# A nanobody against ferrous iron transport protein A

The target is ferrous iron transport protein A from Corynebacterium.

Target sequence: MIAILAEMEKGQRGRLDGIDHDNVSPECYRRFSQLGFREGCSIEITHHTAGGGVVVRVGSSRYALDAHTARAMRLQV

Starting nanobody, numbered sequentially along the chain: DVQLQASGGGSVQAGGSLRLSCVASQNPFDLSPDGWYRQVPGSQRERVADIGRRSTDYAGSVEGRFTISRDNAKNSIYLQMNNLKPEDSAVYYCKAFKKGAYWGQGTQVTVSS

The two are predicted to dock like this:
Amino acid sequence: MIAILAEMEKGQRGRLDGIDHDNVSPECYRRFSQLGFREGCSIEITHHTAGGGVVVRVGSSRYALDAHTARAMRLQV
Amino acid sequence: DVQLQASGGGSVQAGGSLRLSCVASQNPFDLSPDGWYRQVPGSQRERVADIGRRSTDYAGSVEGRFTISRDNAKNSIYLQMNNLKPEDSAVYYCKAFKKGAYWGQGTQVTVSS
Repeated sequence: MIAILAEMEKGQRGRLDGIDHDNVSPECYRRFSQLGFREGCSIEITHHTAGGGVVVRVGSSRYALDAHTARAMRLQV
Repeated sequence: DVQLQASGGGSVQAGGSLRLSCVASQNPFDLSPDGWYRQVPGSQRERVADIGRRSTDYAGSVEGRFTISRDNAKNSIYLQMNNLKPEDSAVYYCKAFKKGAYWGQGTQVTVSS
């Protein structure tokens, strides 16, 4: 099942299906690709932030995603 | 491949309303449309609205005037457009996403002052 990351609950996990290029700037897309957000990577929701953002864990690192980025991230759950 | 068919466009006076529909047919991937975009010739395509399982999001320029909705039984999404303005004139496209984007053919909306 493909889920929008922004809709997932704290503690849920999924594997990145893809980043919807049409919903983020090219700079944002490139930035997250360089950080290791690639198809199949495991993503866990740590908590939600104000304004619709989310903090996620990828490997040993945590990343804060704004609302637009969190809506562009599609996960296989 | 998936066929996304957008319809419901047309010509309307400023202040008027239109309702767009997008249906996914012949859908071997269990793919559902999830967003509306629009494009004026010579410009980049811009997001208008998207819809998830339990949330919606709108471009600021249309918030309060447009409403996206979904009918899962018909594998369709809709865009109710109220209080239309000349700057809303564009070709409207629906989209689905799974590993990449799948686009509909688009439907023209023209708003006269």

All structures and binding effects described here are computed, and none is measured.

## CDR2 and CDR1 beside the target's arginines

The first candidate carries G52V and, by the model's reckoning, is a far weaker binder than the starting design, our initial reference. G52 in CDR2 only grazes target I4, E7 and R71, and with valine there, no reliable binding pose emerges. The branched side chain may need room that this spot lacks.

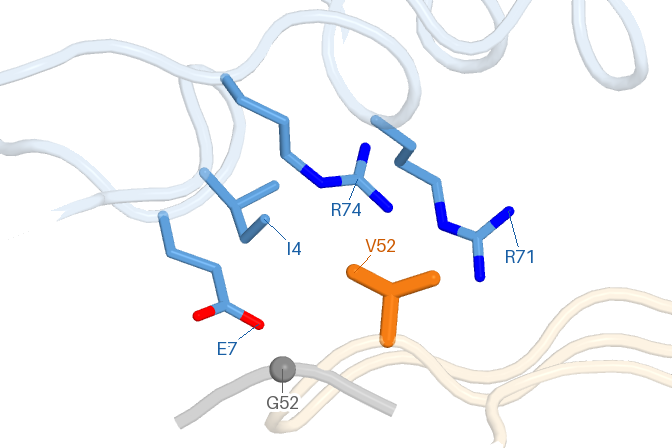
G52V beside target I4, E7, R71 and R74, with the old residue gray, the new one orange and the target's residues blue. Throughout, dashed lines are the polar contacts of just the one model drawn; only those that persist from model to model count as bonds in the text.

After D57Y, predicted affinity is higher. D57 in CDR2 lies against target R71, while tyrosine reaches both R71 and H68, plausibly covering more of this helix. Binder R47 also gains contacts with target N23 and H68, although it comes close to the like-charged R71. Binder Y37 loses its packing on target D22, and binder K99 its backbone hydrogen bond to target D17. D57Y is carried forward as the reference.

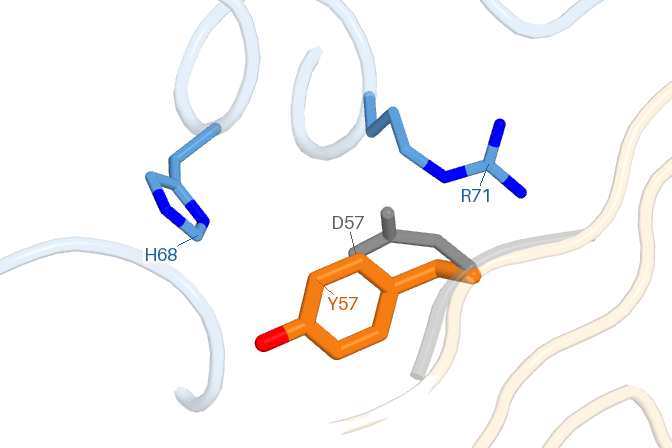
D57Y with target H68 and R71.

With D34K, engagement with the target likely fades sharply. D34 in CDR1 forms a salt bridge with target R74, and the lysine variant cannot be placed with confidence. Exchanging an attractive charge for a repulsive one is the probable cause.

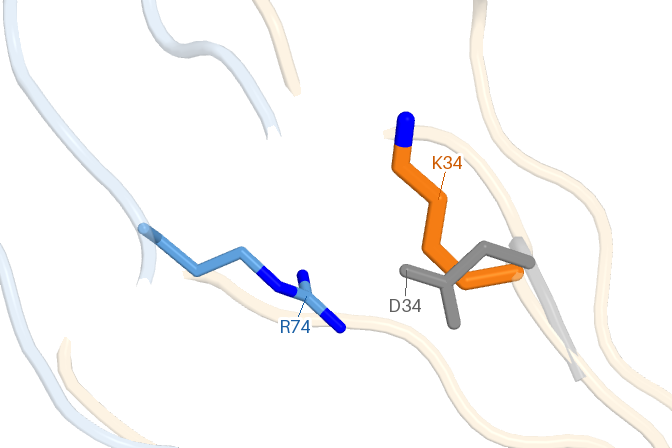
D34K, overlaid on the reference pose, with target R74.

The binder bearing G52E is predicted to engage the target far less tightly than the reference does. Glutamate might pair with nearby target R71, yet no dependable pose appears. Since a hydrophobic and an acidic replacement fare alike, the position probably needs glycine's small size or backbone freedom.

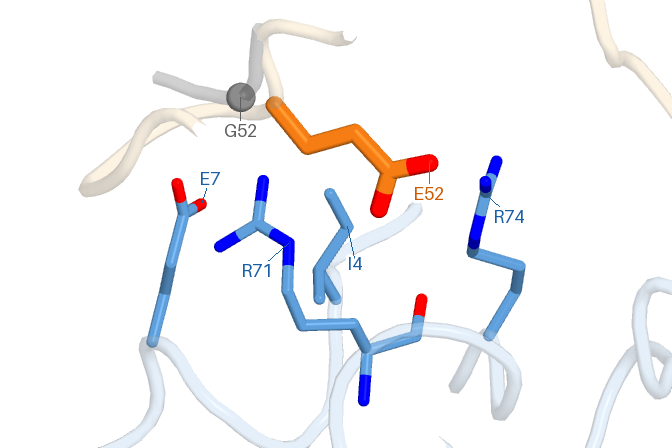
G52E, overlaid on the reference pose, with target I4, E7, R71 and R74.

As a result of D50Q, much predicted affinity is lost. D50 in CDR2 forms a salt bridge with target R71, whereas neutral glutamine hydrogen-bonds to that residue's backbone and rests on target I4. Binder S55 also loses its hydrogen bond to R71, binder Y57 leaves target H68, and binder K99 trades a salt bridge with target D17 for a backbone hydrogen bond. The new contacts apparently cannot replace the charge pair.

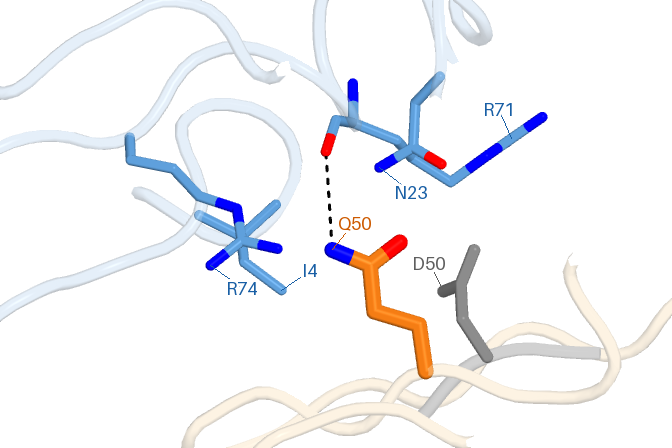
D50Q with target I4, N23, R71 and R74.

## CDR3 and the edge of CDR2

Mutation K95Q brings a large predicted loss of affinity. K95 in CDR3 forms salt bridges with both D20 and D22 in a target loop, and the glutamine variant has no convincing pose. This acidic pair seems to require a positive partner.

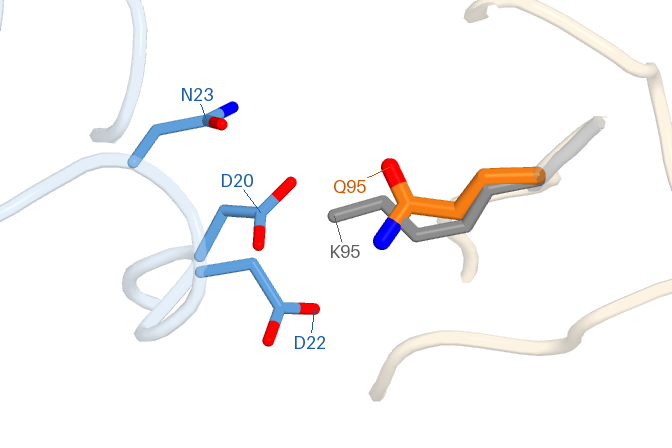
K95Q, overlaid on the reference pose, with target D20, D22 and N23.

By the model's reckoning, the Y57R candidate is about as good a binder as the reference. Arginine keeps tyrosine's packing on target R71, despite their like charges, and hydrogen-bonds to target N23 and H68. Binder R47 withdraws from all three, while binder S55 and K99 gain backbone hydrogen bonds to the target. Reach may matter more than charge at position 57, since both larger residues extend to H68. The reference keeps tyrosine.

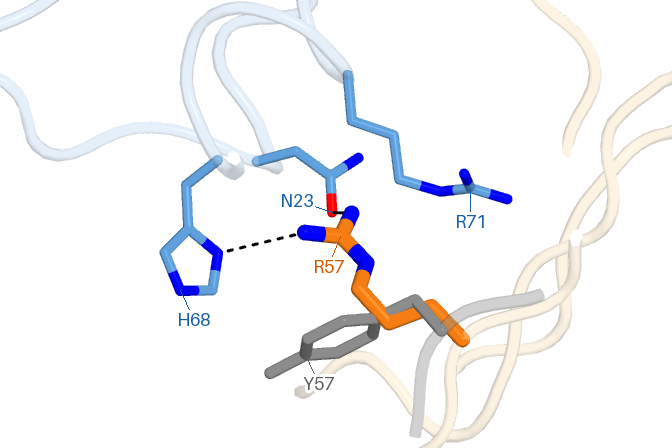
Y57R with target N23, H68 and R71.

After F97R, computed affinity is much lower. F97 in CDR3 lies against target I19, D20 and R74, but arginine leaves the model without a trustworthy pose. It removes the aromatic ring and would bring a positive charge near R74, either of which could be costly.

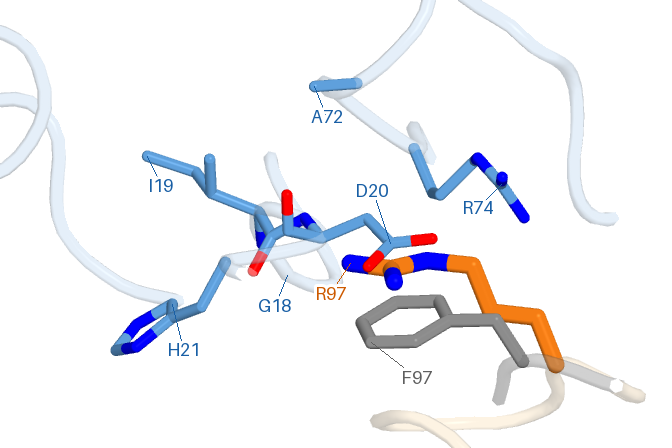
F97R, overlaid on the reference pose, with target G18, I19, D20, H21, A72 and R74.

The K99I candidate's engagement with the target likely weakens greatly. In the reference, K99 in CDR3 packs against target D17 and forms salt bridges with D17 and E39. With isoleucine, the binding arrangement becomes uncertain, perhaps because a branched hydrophobic group suits this acidic surface poorly.

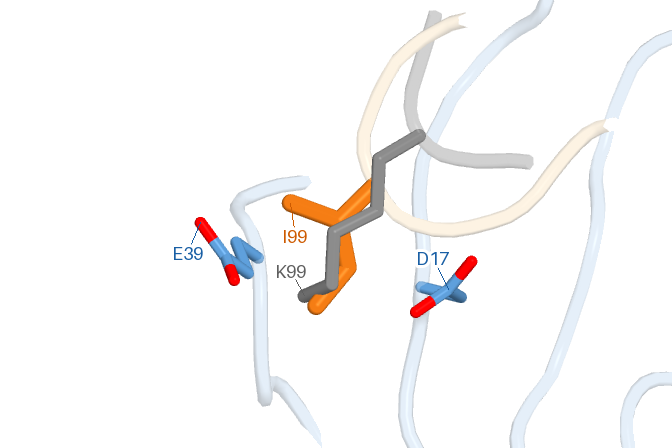
K99I with target D17 and E39.

The binder bearing T56W is expected to hold the target far less tightly than the reference does. Threonine and tryptophan at this CDR2 position both merely brush target R71, and binder Y37 regains its packing on target D22. These contacts do not explain the loss.

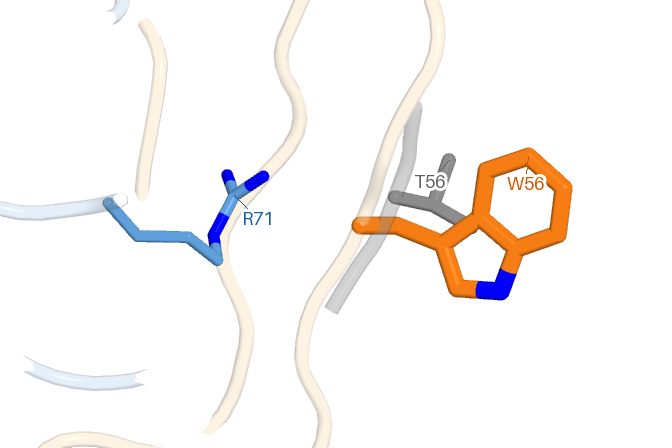
T56W with target R71.

K99Y costs a great deal of predicted affinity. Tyrosine cannot form lysine's salt bridges with target D17 and E39, and no credible pose is found. As with isoleucine, either the missing charge or the added bulk near the backbone could be responsible.

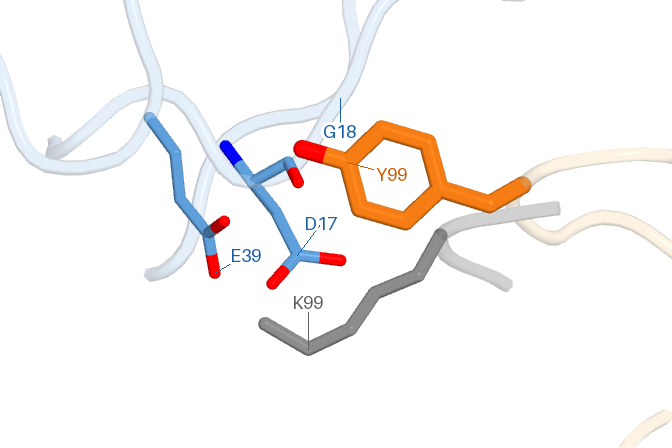
K99Y, overlaid on the reference pose, with target D17, G18 and E39.

Mutation F97Y leaves predicted affinity roughly level with the reference. Tyrosine preserves the ring's packing on target I19, D20 and R74 and adds a hydrogen bond to the I19 backbone. That bond may only repay the cost of taking the hydroxyl out of water. Phenylalanine stays.

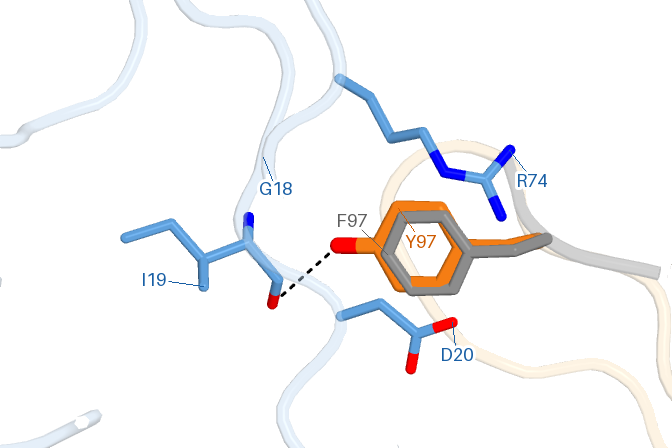
F97Y with target G18, I19, D20 and R74.

By the model's reckoning, the K99G candidate is a stronger binder than the reference. Glycine gives up the salt bridges with target D17 and E39, and its backbone hydrogen-bonds to D17 instead. Binder S55 gains a backbone hydrogen bond to target R71, while binder R47 loses its bond to target H68. The positive charge is thus dispensable, which suggests that isoleucine and tyrosine suffer from their shape, whereas glycine may let the loop settle against the target's strand. K99G joins D57Y in the reference.

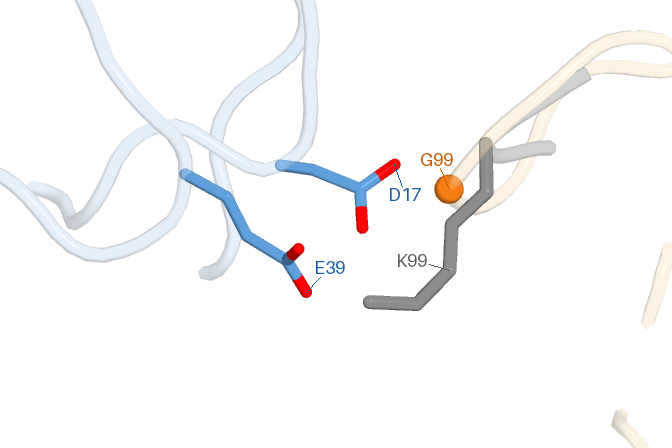
K99G with target D17 and E39.

After F97N, predicted affinity is far lower. Phenylalanine in the current reference covers target G18, I19, D20 and R74, while the smaller, polar asparagine yields no well-supported pose. Taken with the arginine and tyrosine candidates, this points to a need for an aromatic ring.

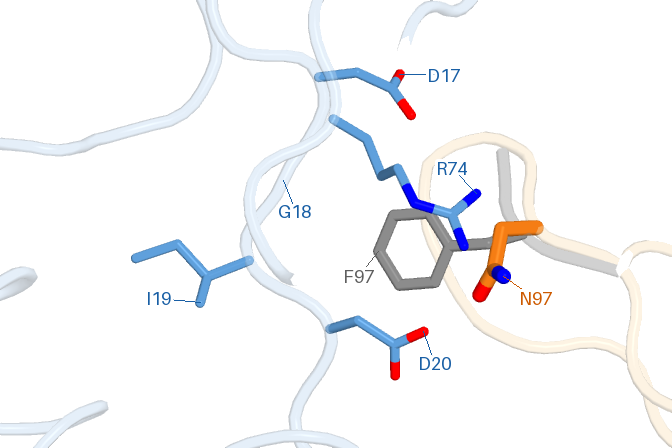
F97N, overlaid on the reference pose, with target D17, G18, I19, D20 and R74.

## Polar contacts around target E7 and R74

With R53Y, engagement likely falls steeply. R53 in CDR2 rests on target M1 and hydrogen-bonds through its backbone to target E7. In the variant the binder shifts, and tyrosine lies against target D17, E39 and G40, with backbone hydrogen bonds to D17. Arginine may help hold the original orientation, although the shift makes a single cause hard to isolate.

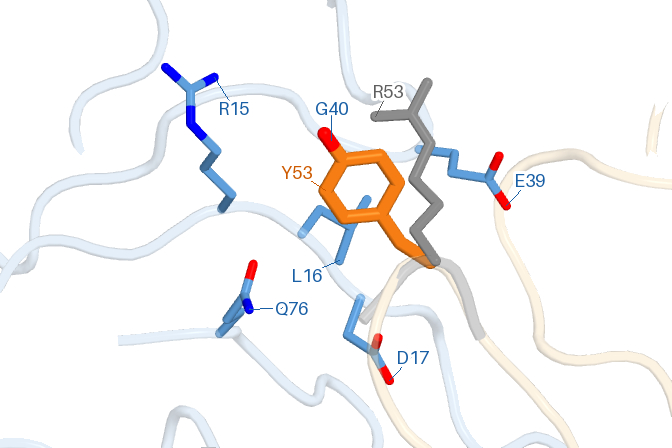
R53Y, with the old binder overlaid on the new pose, beside target R15, L16, D17, E39, G40 and Q76.

The binder bearing D34N is modelled to engage the target less tightly than the reference does. Asparagine has nearly aspartate's shape, but the salt bridge with target R74 dwindles to a marginal contact. Neutralizing this charge appears to cost less than reversing it does, as expected if the attraction itself matters.

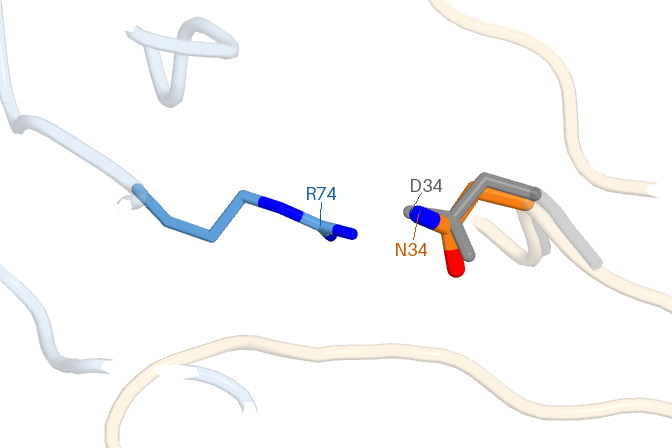
D34N with target R74.

As a result of S55L, a large amount of predicted affinity is lost. S55 in CDR2 hydrogen-bonds to target E7 and R71 through both its backbone and its side chain. Leucine retains the backbone bonds and the packing on E7 but has no hydroxyl, so the loss probably reflects the missing side-chain bonds between these charged residues.

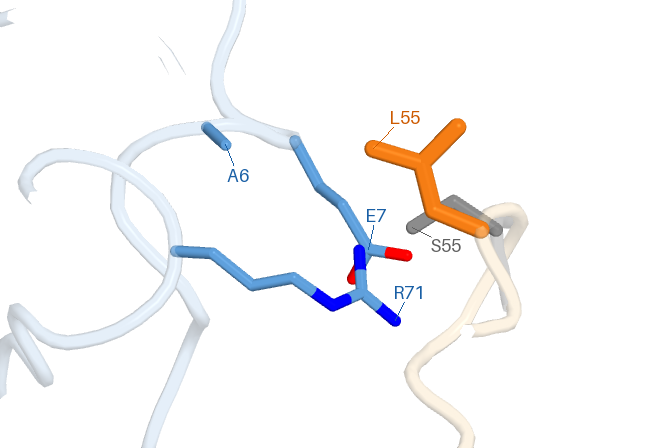
S55L with target A6, E7 and R71.

## What the target wants from a binder

The best design carries D57Y and K99G. It is predicted to bind better than the starting nanobody, and its modelled interface is moderately confident.

Final sequence: DVQLQASGGGSVQAGGSLRLSCVASQNPFDLSPDGWYRQVPGSQRERVADIGRRSTYYAGSVEGRFTISRDNAKNSIYLQMNNLKPEDSAVYYCKAFKGGAYWGQGTQVTVSS

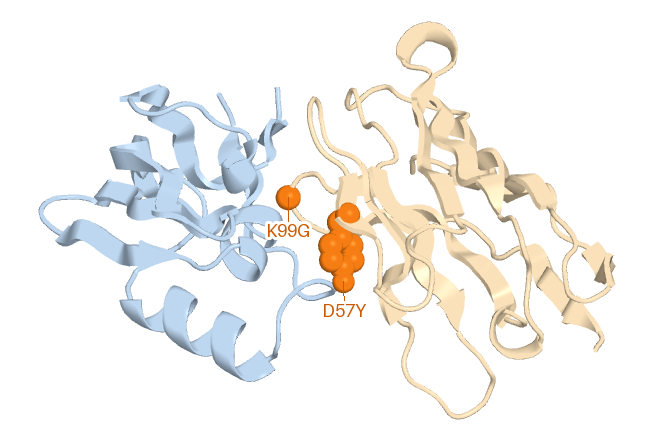
The whole final complex, with the target pale blue, the binder pale orange and the mutated positions 57 and 99 as orange spheres.

The predictions favor three charge pairings: binder D34 with target R74, binder D50 with target R71, and binder K95 with target D20 and D22. They also favor an aromatic ring, phenylalanine or tyrosine, at binder position 97 over the target's G18 to D20 stretch and R74.

In CDR2, the preferred residues are glycine at 52, arginine at 53, threonine at 56 and serine at 55, whose hydroxyl links target E7 and R71. Position 57 suits a long side chain, tyrosine or arginine, against target R71. At CDR3 position 99, glycine does best of the residues tried, meeting target D17 with its backbone.

The changes to avoid, on these predictions, are neutralizing or reversing the three charge pairings, removing the ring at 97, enlarging position 52, and placing bulky hydrophobic or aromatic residues at 53, 55, 56 or 99.